A binder at this site has to cover nonpolar and aromatic side chains while also accommodating the acidic and basic groups scattered among them. The site spans helices and loops of a DUF479 domain-containing protein from Cytophagales, and the binder is a 125-residue nanobody. All structures and binding outcomes here come from computation, not measurement.

Target sequence: MNFLAHLYLSGSNPQVQLGNFIGDFVRGKDLADRYHPDIVKGIQLHRIIDEFTDSHAIVKQSKERLRPKYRHYAPVIMDIYYDHFLAINWHLYHPDLLPDYAEQCYAMVLSNEAILPEQVKWMMPHMVKGNWLVNYARIEGIEKVLGGMARRSKFDSKMNEAGAELVQYHNEFNREFQSFFPLLKAEADKFLANH

Starting nanobody: EVQLQASGGGFVQPGGSLRLSCAASGYTGSILIMGWFRQAPGKEREFVSAISTRGGPDTYYADSVKGRFTISRDNSKNTVYLQMNSLRAEDTATYYCAPLLVYPGGDSGDDYDYWGQGTQVTVSS

Backbone model:
């Protein structure tokens, strides 16, 4: 899952949302020494989401469709695809409009600048200007994200071409997402209720 | 600023095992995919294995090493490992680690595009 799903699955607590949002940029086991307890909960939830997603049979089916061409980049591509399907189906999952939700999320992250990892500080102006969370709903927006990742990959990842598979298999990926995401949501809710 | 250090190479008999490690320093961001490569004398550098930095490991192997090599990561130490079992003479090479993909999205520049130091693996007949 990518940024939109991690924010959504955190519920309404901004500290949990922040922890989940920055989870890819935070390392180590001594998080309680560095972060508010609810931010630590969000970082832990980030790892649970990724483990549940990466190991799930439905997601494996999606990744295997991409693996012949994209090989070890397939999981990263699938994360981006699944945020696309969350964005286009947003009305099924959240009462607020996606643009309003995105603005609240950007403001929340920027108001916590002092504790952001350096990479997140550098990323945020680009995310806000490009309105990434909203533009995940557009094929062109997904193609921009994939193109940027392809430019940063050390070898020919071909990720700049993966908009084609998103369009070609749009129905298949959407059905897999719609089957998978409620299971992931239940796992996230269980974690939040018990911690 | 980014420094990658591969270590753990050595001499080993055919059928033996070695464990390589790759430590990254100077990274302030996220490395999403980390890879191992090797280069034998007179040959091109070739892909060996890759791992995602995500919570559940998503791993990939070249066909020539599948079932014999295992890539893993210790997220707490920002270290990637390559466990090499059932070594063969054809595995003799200098092994390198490199970041394959640094972070999930956006357009923020390129700070990962150099090779670290290699470590020699020699499988003696």
């Amino acid at each position: 899952m990518n940024f939109l799903a991690h924010l959504y699955l955190s519920g309404s607590n901004p500290q949990v949302q922040l922890g989940n949002f920055i989870g890819d940029f935070v390392r180590g086991k001594d998080l309680a020494d560095r972060y508010h307890p609810d931010i630590v909960k969000g970082i832990q939830l980030h790892r649970i989401i990724d483990e549940f997603t990466d190991s799930h049979a439905i997601v494996k089916q999606s990744k295997e469709r991409l693996r012949p061409k994209y090989r070890h980049y397939a999981p990263v591509i699938m994360d981006i695809y699944y945020d696309h399907f969350l964005a286009i189906n947003w009305h099924l999952y959240h009462p607020d409009l996606l643009p309003d939700y995105a603005e609240q999320c950007y403001a929340m992250v920027l108001s916590n600048e002092a504790i952001l990892p350096e990479q997140v500080k550098w990323m945020m102006p680009h995310m806000v200007k490009g309105n990434w969370l909203v533009n995940y709903a557009r094929i062109e927006g997904i193609e921009k994200v994939l193109g940027g990742m392809a430019r940063r990959s050390k070898f020919d990842s071909k990720m700049n071409e993966a908009g084609a598979e998103l369009v070609q298999y749009h129905n298949e990926f959407n059905r897999e997402f719609q089957s998978f995401f409620p299971l992931l949501k239940a796992e996230a809710d269980k974690f939040l209720a018990n911690h | 600023e980014v420094q990658l250090q591969a270590s753990g190479g050595g001499f080993v008999q055919p059928g033996g095992s070695l464990r390589l490690s790759c430590a990254a320093s100077g990274y302030t961001g996220s490395i999403l995919i980390m890879g191992w490569f090797r280069q034998a004398p007179g040959k091109e550098r070739e892909f060996v294995s890759a791992i995602s930095t995500r919570g559940g490991p998503d791993t990939y192997y070249a066909d020539s090493v599948k079932g014999r090599f295992t890539i893993s990561r210790d997220n707490s130490k920002n270290t990637v490992y390559l466990q090499m079992n059932s070594l063969r003479a054809e595995d003799t090479a200098t092994y390198y680690c490199a970041p394959l993909l640094v972070y999930p999205g956006g357009d923020s520049g390129d700070d990962y595009d150099y090779w670290g130091q290699g470590t020699q693996v020699t499988v003696s007949s």

Numbering is sequential along each chain and follows no antibody scheme. All substitutions are in the binder.

## Trial 1

Judged against the starting design, the Gly29Phe variant's predicted hold on the target is neither firmer nor looser. In CDR1, a backbone hydrogen bond to target Arg27 gives way to ring packing against target Phe25, possibly an even trade. The starting design remains the running best.

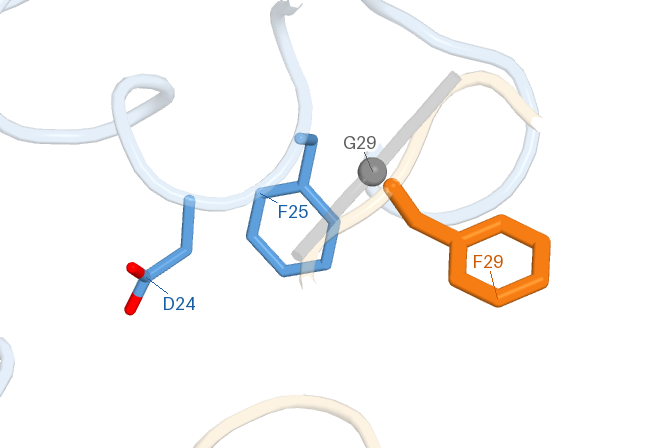
Gly29Phe near target Asp24 and Phe25, with the old binder superposed on the new pose (old side chain gray, new orange, target residues blue). Only one of the repeated predictions is pictured each time, with dashes for its possible hydrogen bonds; a bond that most other predictions lack is treated as absent in the text.

## Trial 2

Leu100Pro gives a predicted loss of affinity and is dropped. The CDR3 leucine rests against target His72 and Phe155, whereas the variant cannot be placed reliably. Proline may both shorten the nonpolar reach and constrain the loop.

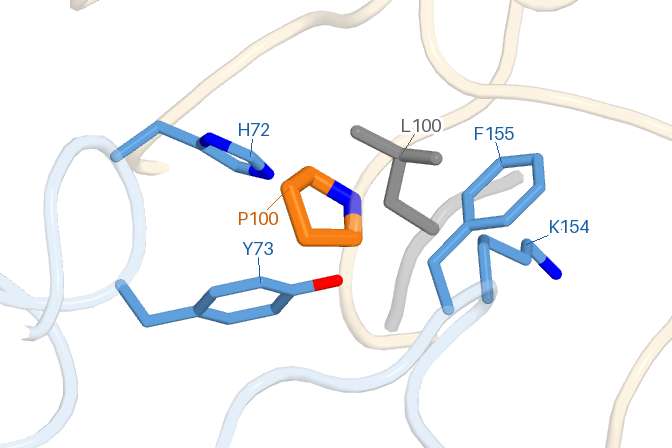
Leu100Pro with target His72, Tyr73, Lys154 and Phe155.

## Trial 3

Per the model, Asp113Glu probably enhances recognition of the target, and it is carried forward. The CDR3 aspartate only grazes target Lys154, while glutamate, one methylene longer, lies against it. Loop adjustments may contribute too: binder Leu100 gains a backbone hydrogen bond to target Tyr73, and binder Tyr103 exchanges one to target Arg152 for packing against target Phe3 and Met149.

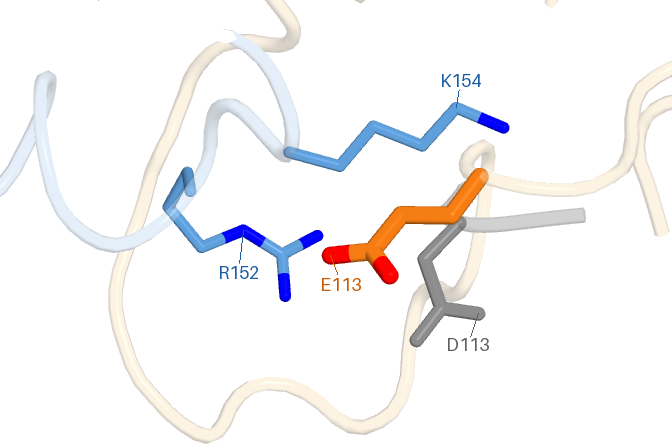
Asp113Glu beside target Arg152 and Lys154.

## Trial 4

According to the prediction, Gly106Leu makes the binder worse at holding the target. The CDR3 glycine's backbone hydrogen bond to target Arg152 disappears, and leucine offers only marginal contact with target Trp122. Glycine, which is retained, may permit a loop shape that leucine disfavors.

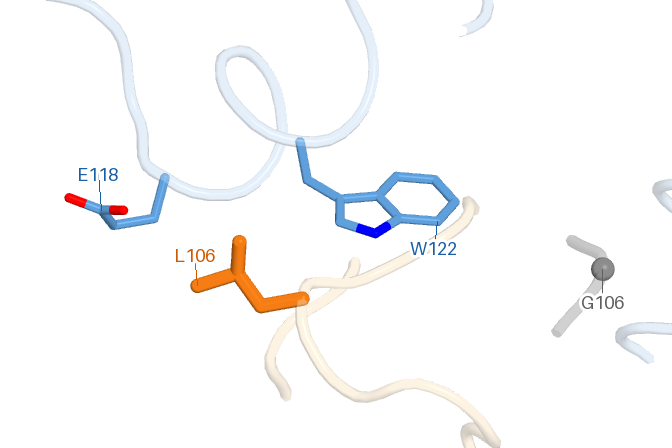
Gly106Leu near target Glu118 and Trp122, with the old binder superposed on the new pose.

## Trial 5

With Gly29Ser + Ile33Phe + Gly56Arg, computed binding comes out far weaker than for the running best, and none is kept. Beforehand, Ile33 in CDR1 sits against target His72, Tyr73 and Val76. Binder Gly29 skims target Asp24, Phe25 and Arg27, and Gly56 in CDR2 skims an acidic patch. The variant has no dependable pose, and this trial cannot apportion the loss.

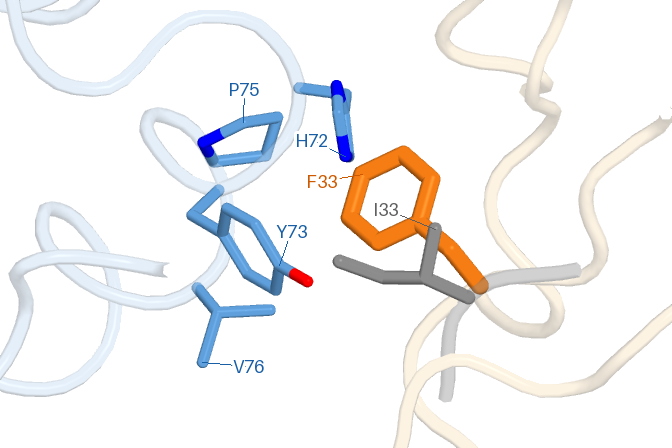
Ile33Phe among target His72, Tyr73, Pro75 and Val76, with the variant superposed on the earlier pose.

## Trial 6

Predicted binding strength for Leu32Tyr seems far lower than for the running best, so leucine stays. This CDR1 residue has no consistent target contact, whereas tyrosine hydrogen-bonds to target Asp24 and packs against it and Val76. These added contacts do not explain the loss.

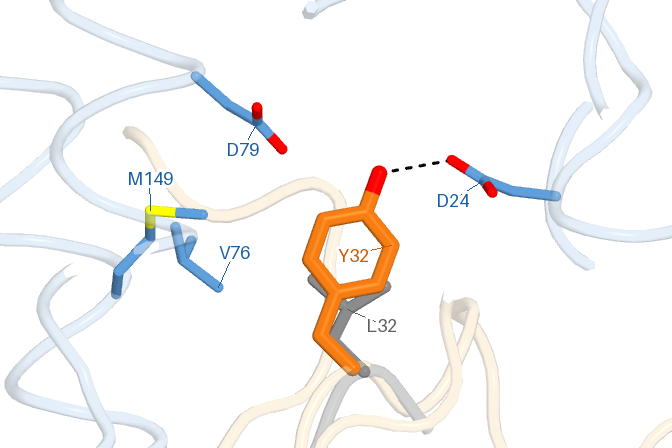
Leu32Tyr with target Asp24, Val76, Asp79 and Met149.

## Trial 7

The modelled hold of Gly26Asp is about as firm as that of the running best, and it is not adopted. Neither residue makes lasting target contact from this CDR1 position, which probably explains why the added charge matters little.

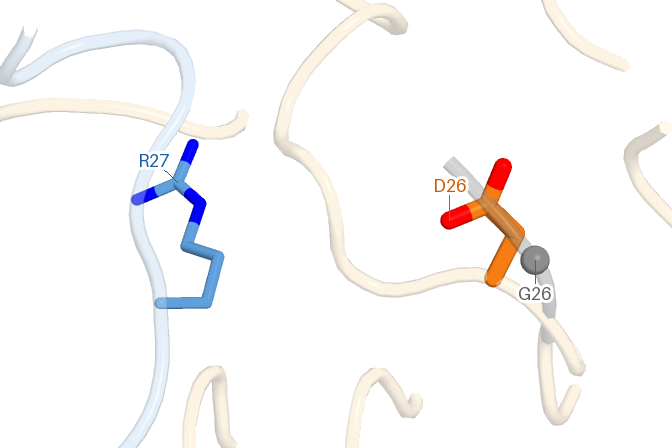
Gly26Asp and target Arg27.

## Trial 8

Asp58Tyr brings a large predicted affinity loss and is discarded. The CDR2 aspartate forms salt bridges with target Lys63 and Arg67 and touches Pro75. With tyrosine the binding mode becomes uncertain, and either lost charge or added bulk could be responsible.

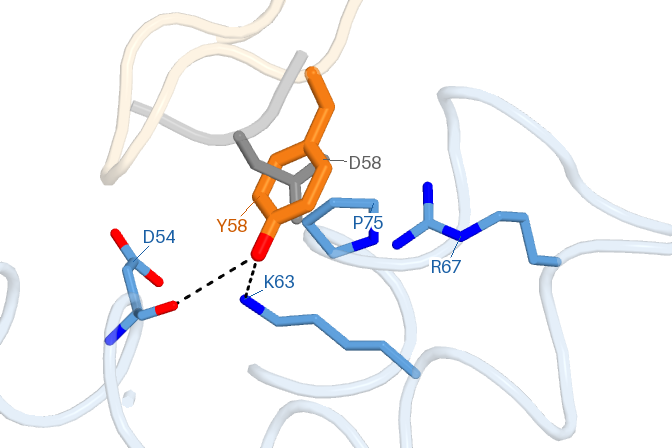
Asp58Tyr with target Asp54, Lys63, Arg67 and Pro75.

## Trial 9

Per the model, Asp107Arg probably impairs recognition, so aspartate is kept. In the running best this CDR3 residue merely brushes target Trp122, and arginine finds no regular partner. Direct contacts explain little, although binder Tyr103 loses packing against target Met123 and Met149, suggesting a disturbed loop.

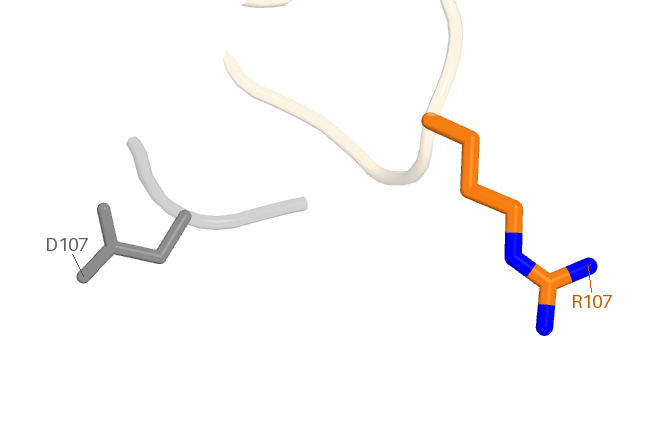
Asp107Arg, with the old binder superposed on the new pose and no target residue near enough to draw.

## Trial 10

Asp58Ser is predicted to make the binder much worse at holding the target and is rejected. Serine cannot form the salt bridges to target Lys63 and Arg67, and no reliable pose emerges. Since both a small and a large neutral replacement fare badly, the missing negative charge is the likelier cause.

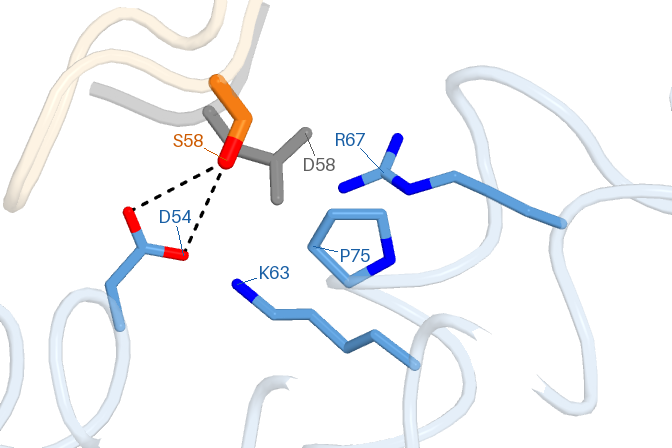
Asp58Ser with target Asp54, Lys63, Arg67 and Pro75.

## Trial 11

With Gly56Tyr, modelled binding comes out about equal to the running best, which stands. Glycine lightly touches target Asp50, Glu51 and Asp54. Tyrosine packs against target Glu51, Asp54 and Ser55, and its backbone hydrogen-bonds to Asp54. Losses elsewhere, including the salt bridge from binder Arg54 to target Asp79, may offset these gains.

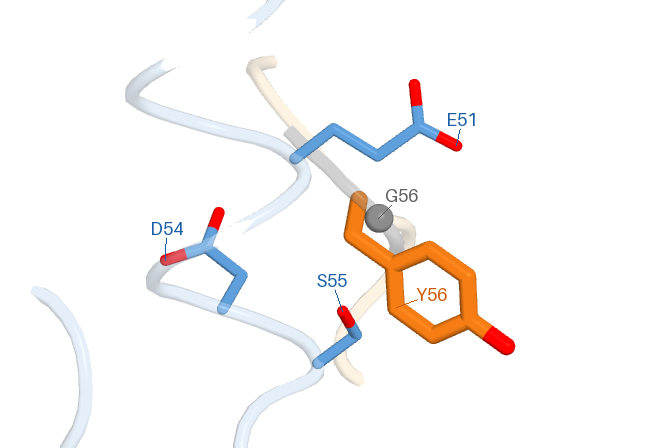
Gly56Tyr beside target Glu51, Asp54 and Ser55.

## Trial 12

Computed binding strength for Ile33Leu seems lower than for the running best, and isoleucine stays. Leucine still meets target His72 and Tyr73 but misses Val76, while binder Asp58 loses its salt bridge to target Arg67. The two side chains are isomers, so the position of the branch appears to matter.

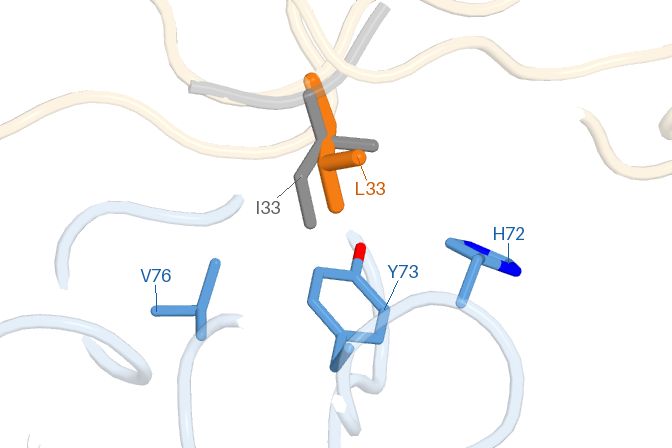
Ile33Leu with target His72, Tyr73 and Val76.

## Trial 13

Judged against the running best, the predicted hold of Ile33Phe alone is far looser, and it is set aside. Packing against target His72, Tyr73 and Val76 gives way to an unsettled pose, plausibly because the ring is too large. This substitution could by itself account for the outcome of trial 5.

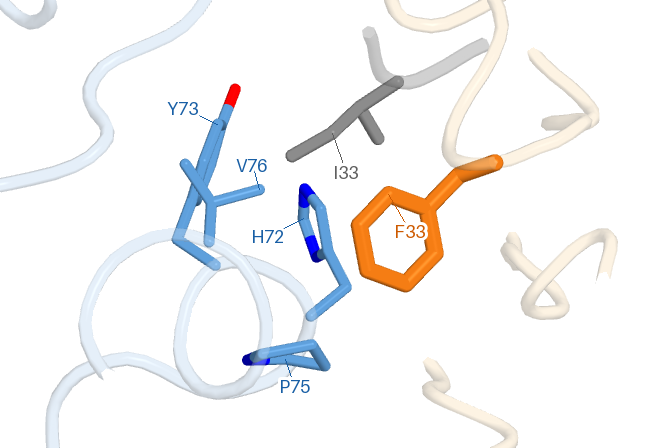
Ile33Phe with target His72, Tyr73, Pro75 and Val76.

## Trial 14

Leu101Ser causes a steep loss of predicted affinity and is not retained. The CDR3 leucine covers a hydrophobic patch formed by target Val76, Met149 and Met159. The variant's placement is uncertain, but small, polar serine presumably cannot fill that space.

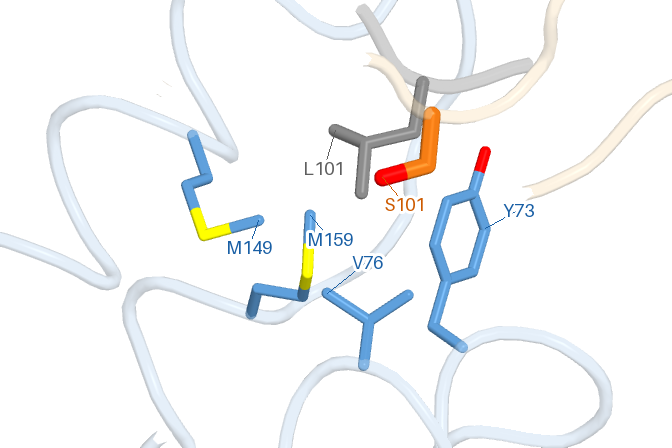
Leu101Ser among target Tyr73, Val76, Met149 and Met159.

## Trial 15

Per the model, Ile33Glu + Val102Asn + Tyr103Gly probably impairs recognition severely, and the set is dropped. It puts a charge where isoleucine meets target His72, Tyr73 and Val76, and alters a CDR3 valine that grazes target Arg152. It also deletes a ring lying against target Phe3, Phe25, Met123 and Met149. Lost nonpolar packing is a plausible cause, but the pose is unresolved and the effects cannot be separated.

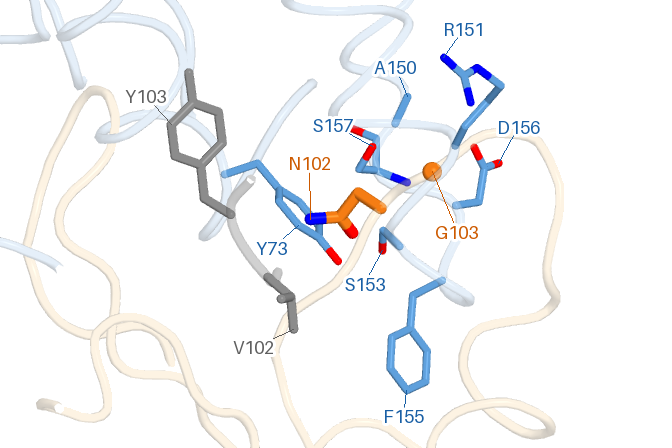
Tyr103Gly and Val102Asn, superposed on the earlier pose, with target residues including Tyr73, Arg151, Ser153 and Phe155.

## Trial 16

According to the prediction, Leu100Pro + Pro104Gly + Gly106Ser makes the binder far worse at holding the target, and the running best is unchanged. Beforehand, binder Leu100 packs against target His72 and Phe155 and makes backbone hydrogen bonds to Tyr73 and Ser153. Binder Pro104 meets target Phe25, Gln119 and Met123, and binder Gly106 hydrogen-bonds to target Arg152. The variant lacks a clear pose, perhaps because all three substitutions alter backbone freedom, though only Leu100Pro has been tested alone.

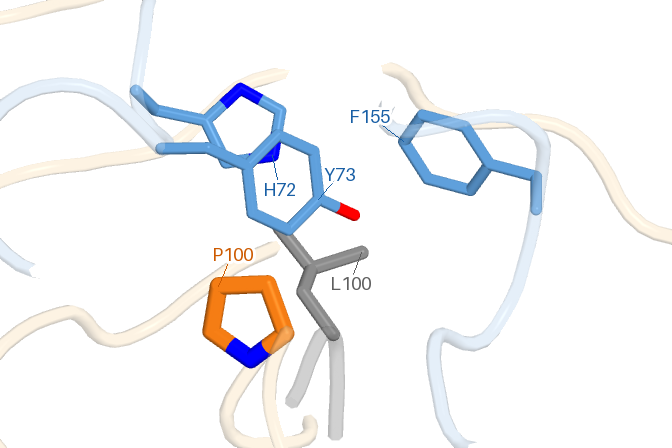
Leu100Pro with target His72, Tyr73 and Phe155.

## Trial 17

With Leu100Ile + Tyr112Leu + Glu113Asp, predicted binding comes out stronger than for the running best, and all three are kept. Binder Ile100 packs against target His72 and Tyr73, giving up Phe155 but adding a hydrogen bond between its backbone and that of target Lys154. Where binder Tyr112 only skims target Arg152, leucine lies along Arg152, Ser153 and Lys154 and makes a backbone hydrogen bond to that lysine. Binder residue 113 reverts to aspartate and to slight contact with target Lys154. Closer pairing with this target loop may explain the gain, but no substitution can be credited individually.

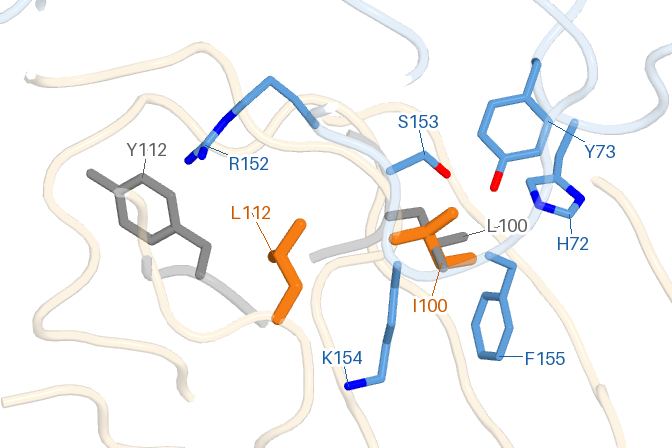
Leu100Ile and Tyr112Leu with target His72, Tyr73 and Arg152 to Phe155.

## The resulting design

The overall best is the trial 17 variant, which differs from the start by Leu100Ile + Tyr112Leu. It is predicted to bind far better than the starting nanobody, with moderate confidence in the modelled interface.

Final sequence: EVQLQASGGGFVQPGGSLRLSCAASGYTGSILIMGWFRQAPGKEREFVSAISTRGGPDTYYADSVKGRFTISRDNSKNTVYLQMNSLRAEDTATYYCAPILVYPGGDSGDDLDYWGQGTQVTVSS

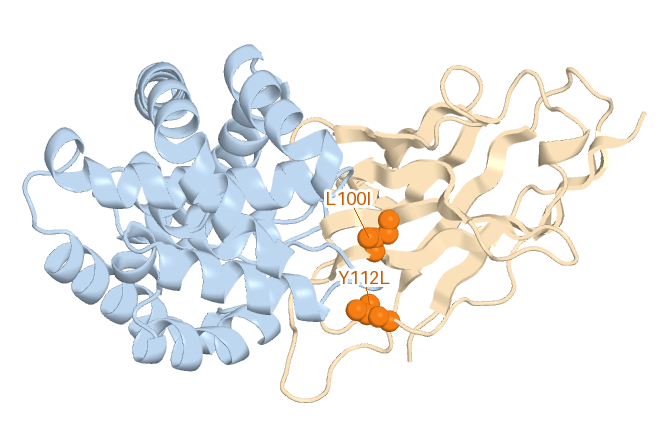
The final complex, with the target pale blue, the binder pale orange and side chains that differ from the start as orange spheres.

The predictions favor a binder that covers target His72, Tyr73, Val76, Met149 and Met159 with aliphatic side chains: isoleucine at 33, isoleucine or leucine at 100, and leucine at 101. They also favor aspartate at 58, opposite target Lys63 and Arg67. Along the target loop from Arg152 to Phe155, the preferred design combines CDR3 backbone hydrogen bonds with packing, using Ile100 together with Leu112 and keeping Gly106 and Asp107. Glutamate at 113 helps in the starting loop but is untested with that pair. The binder's framework aromatics Phe37, Phe47, Tyr60 and Trp115 also line the interface, although no trial varies them.

The predictions disfavor leucine or phenylalanine at binder position 33, neutral replacements at 58, proline at 100 and serine at 101, as well as tyrosine at 32, leucine at 106 and arginine at 107. Aromatic rings at 29 or 56 make new contacts without a predicted benefit.